The target, a nuclear transport factor 2 family protein from Neobacillus, offers the binder a mixed surface: a greasy, partly aromatic patch on its strands, flanked by acidic helix residues and by loops. The binder is a three-helix miniprotein of 80 residues. Every structure here is a computed model, and every verdict on binding is a prediction derived from that modelled interface, not a laboratory measurement.

Target sequence: MSIIQVSLEEKIERLEAIEEIRKLIANYCHGVDKKEYDLFLNIWHKEAVFDVPHIRVGSGIEEITDMLETIKSNSKESYHHISNSVIEVNGNTASGIHDVLFGRLLANDEYSLLSGTYRDEYVEENGRWYVKKRAFTPHPIKSPIFD

Starting binder sequence: MSRYRSFEELKRKYAPLIAKVLRGEPVTAAELAELERAHFELIFFLMSRGSDDEAAAEFLRELYAKIAEAKRELKRRAAQ

The two are predicted to dock like this:
Amino acid sequence: MSIIQVSLEEKIERLEAIEEIRKLIANYCHGVDKKEYDLFLNIWHKEAVFDVPHIRVGSGIEEITDMLETIKSNSKESYHHISNSVIEVNGNTASGIHDVLFGRLLANDEYSLLSGTYRDEYVEENGRWYVKKRAFTPHPIKSPIFD
Amino acid sequence: MSRYRSFEELKRKYAPLIAKVLRGEPVTAAELAELERAHFELIFFLMSRGSDDEAAAEFLRELYAKIAEAKRELKRRAAQ
């Protein structure tokens, strides 16, 4: 079946879903970086998993909220920049891969500049899209050291 | 600016408290907050150095699990 045989309505719905998912990704960044924490917390499905592979996992909104509280207590500033997004929608589920570059000033005044990849799963429930899983994989490239 | 030249040097800053939680000894709320700070600093140190140090990563996984256990225990005690 060729792509031409997909209805215009289906194409529009898929593009709208992609746009809503891009808003989730932006709200993750704006929420934590601009201290608009409801923007951050509202992106997550109640059963979501936020996973930093090999190191830490937050399972469910309560654990993800606890992870945010640790960030609030131990981070002075951060800036996330998301790029190279590829999002694939399949009905009421979707997946995404994104590159991220971010800086973080810790409460101990150490600064880290990291890059990595988010591998996401999304779900639509009751007319809204949510992040169901986010797995961060840091790139092996050393960040600058400011000393 | 970093005051620490290695993961092990930063870990030493918190060594007595880390040892306490890894042994499963009870911790206070203040000690738990310091352990969470320790874990946060160590994970960012490891990631920012681009290290593929599996021993450090395994240590951080174990520490995270023990901190989570300690947090649950402290919440249980506070609820009684």

On the target, the strand residues Ile55, Phe102, Leu106, Leu114, Phe136 and Pro138 supply most of the hydrophobic area, with Arg56 and Arg104 among them. Glu62, Glu63 and Asp66 form an acidic stretch on a helix, and Glu110 lies on a strand. In the starting model, helix 2 of the binder covered the greasy patch, chiefly through Phe40, Phe44 and Met47. Helix 3 lay along His54 to Val57 of the target through Leu60, Arg61 and Tyr64, while binder Lys75 formed a salt bridge with target Asp66. The N-terminal loop of the binder reached Glu110. The starting design was the first parent.

## Variant 1: D52Q/A68L

The double mutation D52Q/A68L was predicted to bind better than the parent. Asp52, in a binder loop, had made no steady contact, whereas Gln52 rested against target Pro140. On helix 3, Ala68 had also been idle, and Leu68 made only slight contact with target Val57 and Glu63. Elsewhere, binder Arg61 and Arg72 gained salt bridges with target Asp51 and Glu63. Removing a negative charge and adding a larger side chain may both have helped, but the pair was not separated. D52Q/A68L became the parent.

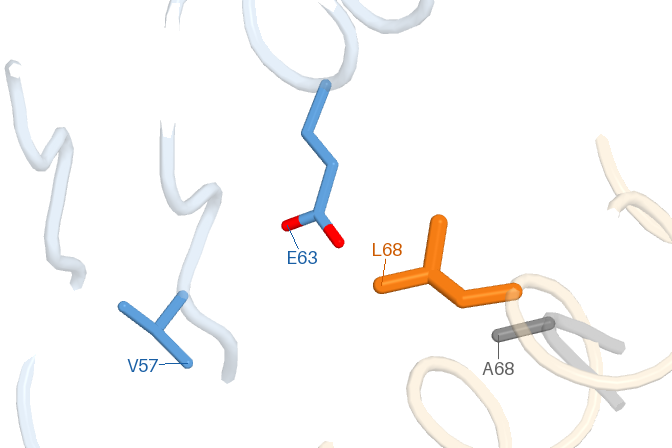
Close-up of A68L, with the old side chain in gray, the new one in orange and target residues Val57 and Glu63 in blue. The close-ups each come from a single predicted structure, whose polar contacts are dashed; only those that persist from model to model count as bonds in the text.

## Variant 2: M47L/R61S

M47L/R61S was predicted to bind worse than the parent. On helix 2, Leu47 kept the contacts of Met47 with target Leu114 and Pro138. On helix 3, Arg61 had paired with target Asp51, lain against His54 and Ile55, and shared a backbone-to-backbone hydrogen bond with Ile55; Ser61 kept only the contact with Ile55. The salt bridge from binder Arg72 to target Glu63 disappeared too. The loss of charge and reach at position 61 probably contributed, though M47L cannot be excluded. The parent was unchanged.

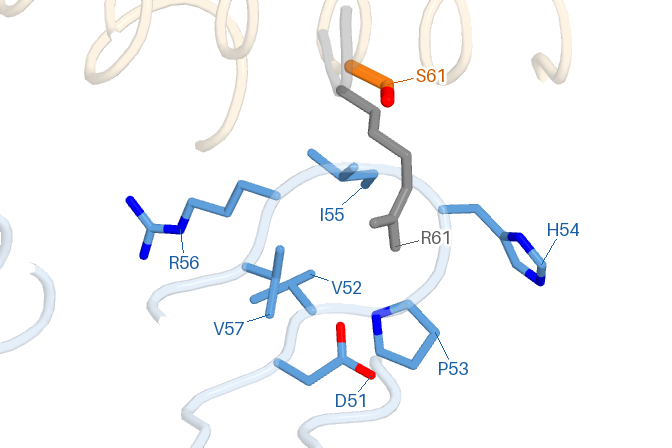
Close-up of R61S beside target residues Asp51, Val52, Pro53, His54, Ile55, Arg56 and Val57.

## Variant 3: R72H

R72H, on helix 3, was predicted to bind worse than the parent. Arg72 had formed a salt bridge with target Glu63, and His72 made no steady contact in its place. Binder Arg61 also lost its salt bridge with Asp51 and its backbone hydrogen bond with Ile55. Histidine is shorter than arginine and often uncharged near neutral pH, which plausibly makes it a poorer partner for an acidic residue. The parent stayed as it was.

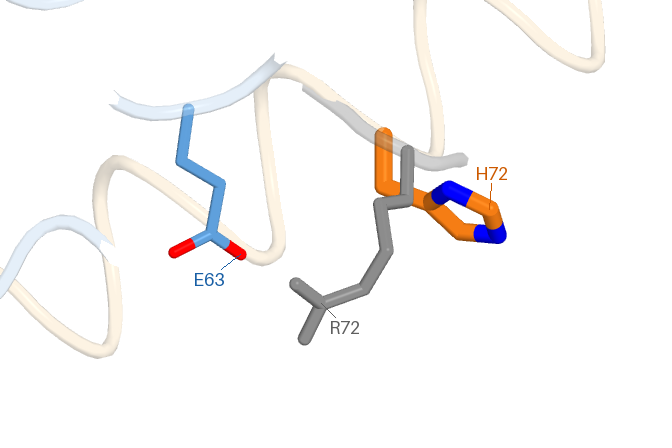
Close-up of R72H beside target residue Glu63.

## Variant 4: L46W

The mutation L46W, on helix 2, was predicted to bind far better than the parent. Leu46 had only grazed target Ile55, while Trp46 made firm contact with it. Binder His39 gained a hydrogen bond to target Arg56, and binder Ser51 came to rest on Pro138. In exchange, Arg61 gave up its salt bridge with Asp51 and its backbone hydrogen bond with Ile55, bonding instead to the backbone of His54. The broad hydrophobic surface of tryptophan likely suits Ile55. L46W joined D52Q/A68L in the new parent.

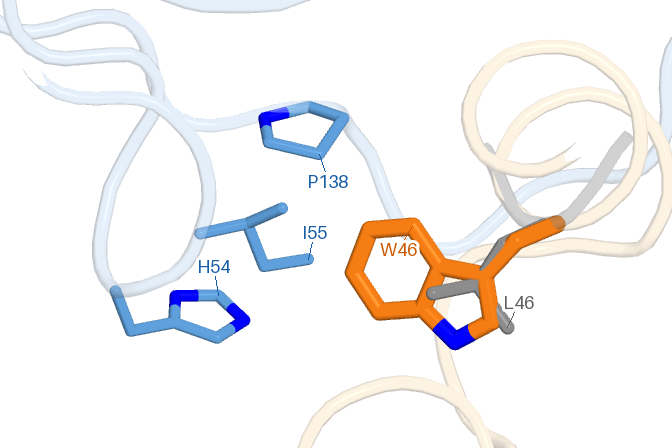
Close-up of L46W beside target residues His54, Ile55 and Pro138.

## Variant 5: F44H

F44H, on helix 2, was predicted to bind about as well as the parent. Phe44 had sat among target Phe102, Arg104, Leu106 and Leu114. His44 kept contact with Arg104 and Leu106 and added a hydrogen bond to Arg104, but let go of Phe102 and Leu114. The binder gained hydrogen bonds from Arg37 to Asn74 and from Arg49 to the backbone of Ser143, and lost the one from His39 to Arg56. A polar contact may have offset the lost greasy ones. With no improvement, the parent was retained.

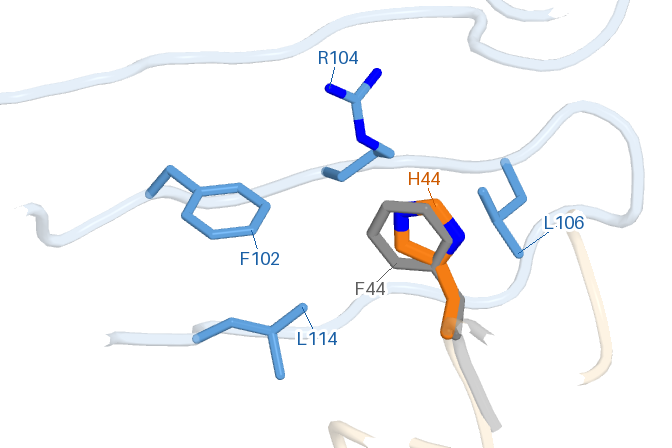
Close-up of F44H beside target residues Phe102, Arg104, Leu106 and Leu114.

## Variant 6: A57G/R61S

Next came A57G/R61S, both on helix 3, predicted to bind worse than the parent. Position 57 changed little at the interface: Ala57 had lightly touched target Ile55, and Gly57 lightly touched His54 and Ile55. Arg61 had hydrogen-bonded to the backbone of His54 and lain against both residues; Ser61 met only Ile55. Binder His39 also lost its bond to Arg56. Glycine tends to loosen helices and serine is much shorter than arginine, so either mutation could be responsible. The parent was not replaced.

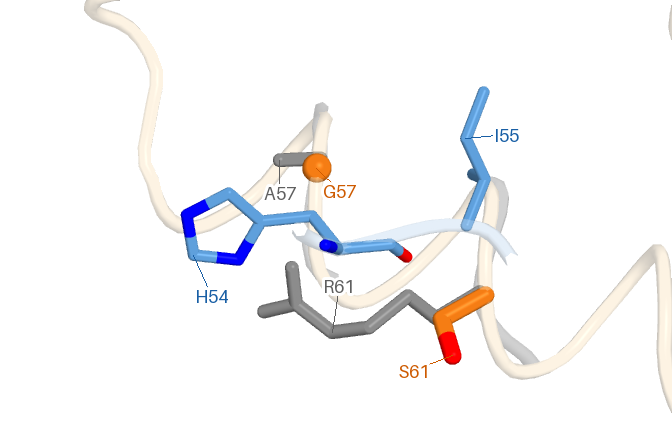
Close-up of R61S and A57G beside target residues His54 and Ile55.

## Variant 7: S51G

S51G, in the loop after helix 2, was predicted to bind worse than the parent. Ser51 had rested on target Pro138, and Gly51, with no side chain to offer, made no steady contact. Two polar links went as well: binder His39 to Arg56 and binder Arg72 to Glu63. A new salt bridge from Arg3 to Glu110 and contact between Met47 and Phe136 evidently did not compensate. The parent was carried on.

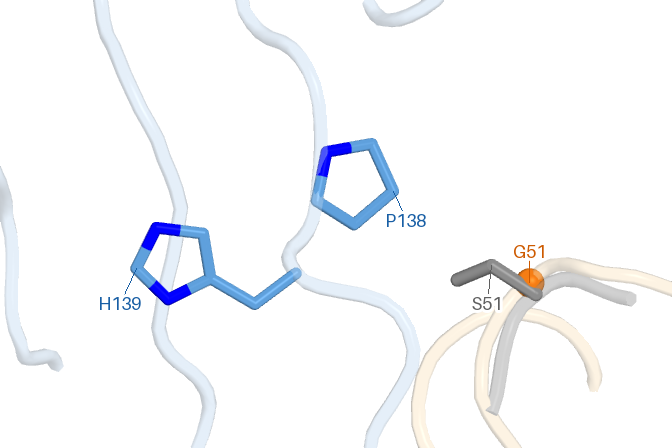
Close-up of S51G beside target residues Pro138 and His139.

## Variant 8: L10K

L10K, on helix 1, was predicted to bind about as well as the parent. Leu10 had made no steady contact, whereas Lys10 formed a salt bridge with target Glu110, a natural match of charges. However, the hydrogen bonds to that same glutamate from the Ser2 side chain and the Arg3 backbone vanished, as did the salt bridge from binder Lys71 to Asp66. Phe45 and Ser48 gained contact with Ile145, and Arg49 bonded to the backbone of Ser143. The new charge pair seems largely to have replaced existing contacts. The parent held its place.

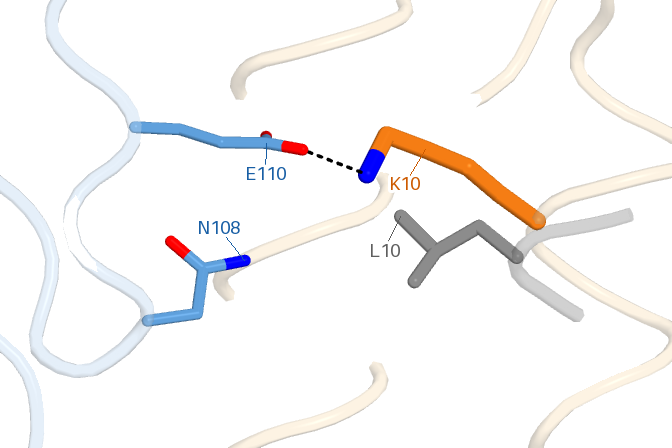
Close-up of L10K beside target residues Asn108 and Glu110.

## Variant 9: Y64T

Y64T, on helix 3, was predicted to bind worse than the parent. Tyr64 had lain against target Arg56 and Val57. Thr64 lost both contacts and instead hydrogen-bonded to the backbone of Ile55. The hydrogen bond from binder Ser2 to Glu110 was also missing. Threonine is far smaller than tyrosine, and its single new bond probably could not make up for the lost surface. The parent remained in place.

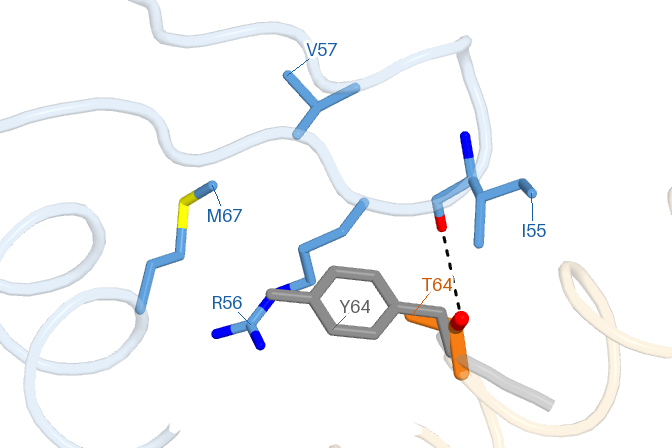
Close-up of Y64T beside target residues Ile55, Arg56, Val57 and Met67.

## Variant 10: S48R/R61S

S48R/R61S was predicted to bind far worse than the parent, and the whole binder shifted on the target. Ser48, on helix 2, had shared a backbone-to-backbone hydrogen bond with target Ser143; Arg48 made no steady contact. Ser61 likewise lost everything Arg61 had held at His54 and Ile55. The Arg3 backbone bond to Glu110 and the His39 bond to Arg56 went too. A bulky, charged arginine may not fit where serine had sat, but the two mutations were not separated. The parent was kept.

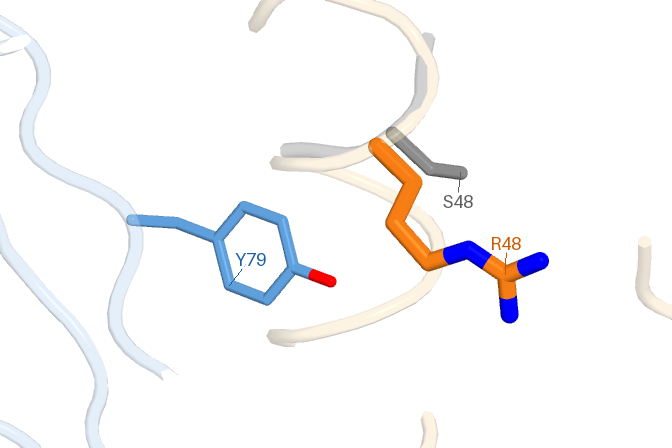
Close-up of S48R near target residue Tyr79, with the old binder laid onto the new pose.

## Variant 11: F44H/R61S

F44H/R61S was predicted to bind about as well as the parent. His44 again hydrogen-bonded to target Arg104 and touched it and Leu106, without the former contacts to Phe102 and Leu114. Ser61 only lightly met His54 and Ile55. Binder Arg37 gained a hydrogen bond to Asn74, and Tyr64 one to the backbone of Val57, while His39 lost its bond to Arg56. These new polar contacts may have cushioned the loss of Arg61. The parent was still not surpassed.

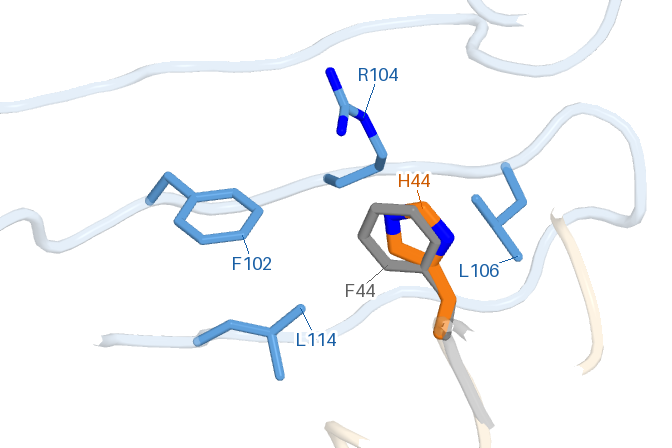
Close-up of F44H beside target residues Phe102, Arg104, Leu106 and Leu114.

## Variant 12: A57P

A57P, on helix 3, was predicted to bind worse than the parent. The direct contacts hardly explain it: Ala57 had lightly touched target Ile55, and Pro57 lightly touched His54 and Ile55. The losses lay elsewhere, in the hydrogen bonds from Ser2 to Glu110 and His39 to Arg56, and in the contact of Ser51 with Pro138. Trp46 did gain contact with Pro138. Proline constrains a helix, which may have disturbed the binder's shape. The parent stood.

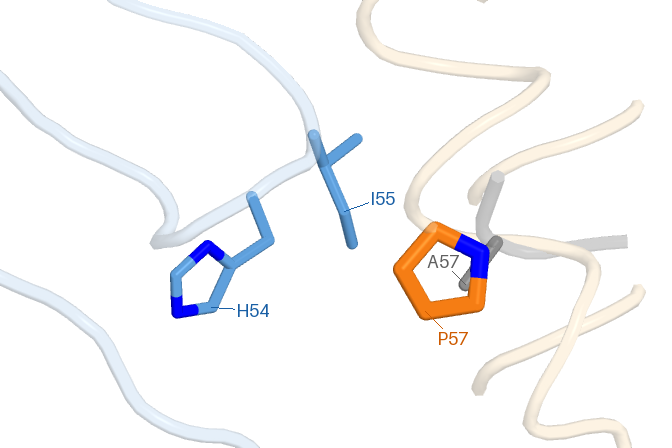
Close-up of A57P beside target residues His54 and Ile55.

## Variant 13: R37T/M47V

With R37T/M47V, both on helix 2, the variant was predicted to bind far worse than the parent. Yet the mutated positions kept their partners: Thr37 still touched target Asn74 and gained a hydrogen bond to it, and Val47 still met Leu114 and Pro138. Nearby, His39 lost its bond to Arg56, Phe40 its contact with Ser75, and Glu41 its contact with Asn108. Both new side chains are smaller, but these contacts do not account for so large a drop. The parent was left unaltered.

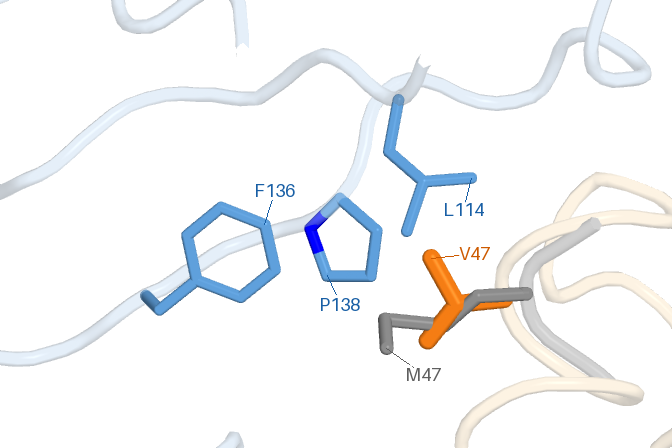
Close-up of M47V beside target residues Leu114, Phe136 and Pro138.

## Variant 14: R61L

R61L, alone on helix 3, was predicted to bind far worse than the parent. Arg61 had hydrogen-bonded to the backbone of target His54 and lain against His54 and Ile55. For Leu61 the model could not settle on a reliable placement of the binder, so there are no new contacts to interpret. Leucine cannot supply arginine's charge or hydrogen bonds, which may be part of the reason. The parent continued.

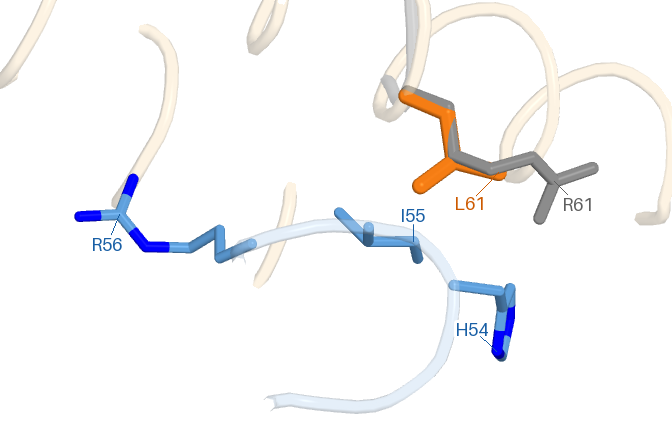
Close-up of R61L beside target residues His54, Ile55 and Arg56, with the variant laid onto the earlier design's pose.

## Variant 15: Y64L

Y64L, on helix 3, was predicted to bind worse than the parent. Leu64 kept the contacts of Tyr64 with target Arg56 and Val57 and even added Ile55. What disappeared were the hydrogen bond from binder His39 to Arg56 and the salt bridge from Arg72 to Glu63. Leucine lacks the aromatic ring and hydroxyl of tyrosine, so greasy contact alone may not be enough here. The parent was again retained.

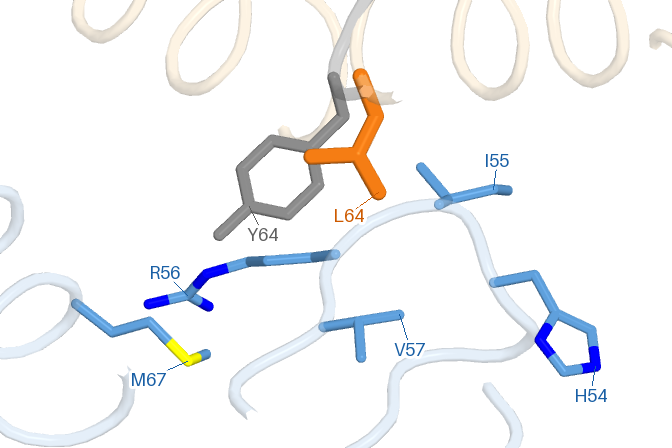
Close-up of Y64L beside target residues His54, Ile55, Arg56, Val57 and Met67.

## Variant 16: A57P/L60M

A57P/L60M, both on helix 3, was predicted to bind far worse than the parent. Pro57 now sat against target His54, and Met60 kept the contact of Leu60 with Ile55. The binder lost the His39 bond to Arg56 and the contacts of Ser51 with Pro138 and Gln52 with Pro140. Proline's constraint on the helix may again have mattered; what L60M added is uncertain, since it was never tried alone. The parent persisted.

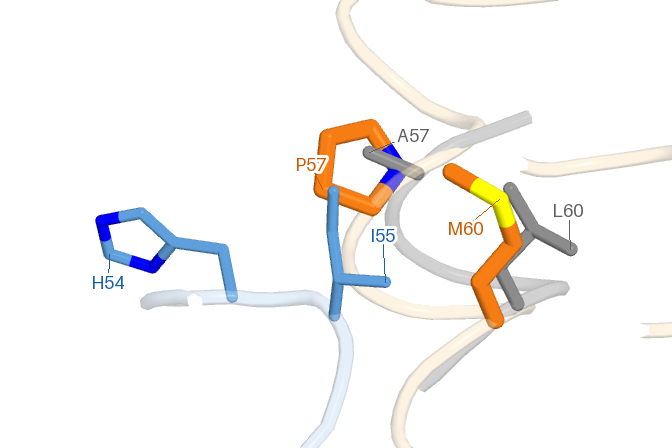
Close-up of L60M and A57P beside target residues His54 and Ile55.

## Variant 17: F40G

F40G, on helix 2, was predicted to bind worse than the parent. Phe40 had spanned target Thr70, Ile71, Asn74, Ser75, Arg104 and Leu106, while Gly40 only skimmed Arg56, Asn74 and Leu106. Binder Glu36 gained contact with Thr70 and a backbone hydrogen bond to Asn74, but Phe44 lost Phe102. Deleting a large aromatic side chain most likely left much of this surface uncovered. The parent was not displaced.

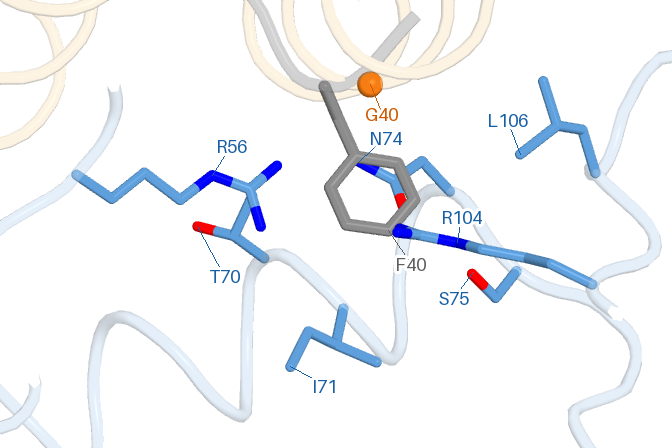
Close-up of F40G beside target residues Arg56, Thr70, Ile71, Asn74, Ser75, Arg104 and Leu106.

## Final design

The best design was the parent established by L46W, carrying D52Q/A68L/L46W relative to the start. It was predicted to bind far better than the starting design, with a confidently modelled interface.

Final binder sequence: MSRYRSFEELKRKYAPLIAKVLRGEPVTAAELAELERAHFELIFFWMSRGSQDEAAAEFLRELYAKILEAKRELKRRAAQ

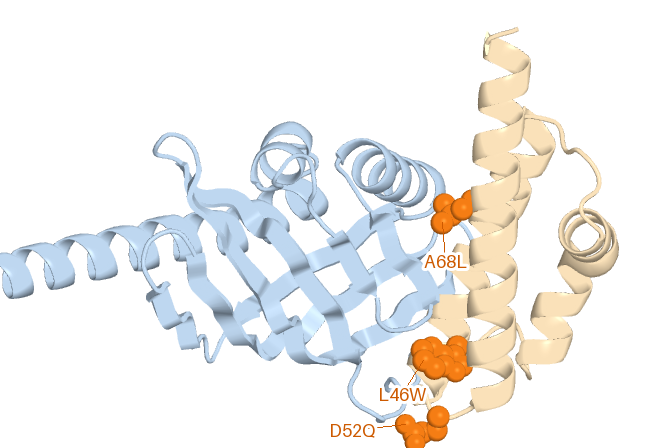
The whole final complex, with the target in pale blue, the binder in pale orange and the side chains that differ from the start as orange spheres.

## What this target wants from a binder

The predictions favor a large hydrophobic face on helix 2. Tryptophan at position 46, against target Ile55, gave the clearest gain, and phenylalanine at 40 should stay large. Position 44 tolerated either phenylalanine or histidine, both aromatic. Met47 touches Leu114 and Pro138, but its replacements were tested only in pairs, so its own weight is unknown.

On helix 3, the predictions favor tyrosine at 64, since neither a small polar residue nor a greasy one matched it. Arginine is the safer choice at 61: leucine was far worse, while serine, always tested with a partner, ranged from about equal to far worse. Arginine at 72 suits acidic Glu63 better than histidine, and Lys71 and Lys75 likewise face acidic residues in the final model. Alanine at 57 is best left alone; proline was unfavorable, and glycine did poorly alongside R61S.

In the loop, serine at 51 was favored over glycine. Gln52 and Leu68 came in together, so their separate merits remain open. Arginine at 48 is a risk, though it was seen only with R61S. Finally, a new contact is not a gain in itself: Lys10 paired with Glu110 without a predicted benefit, as other contacts were lost.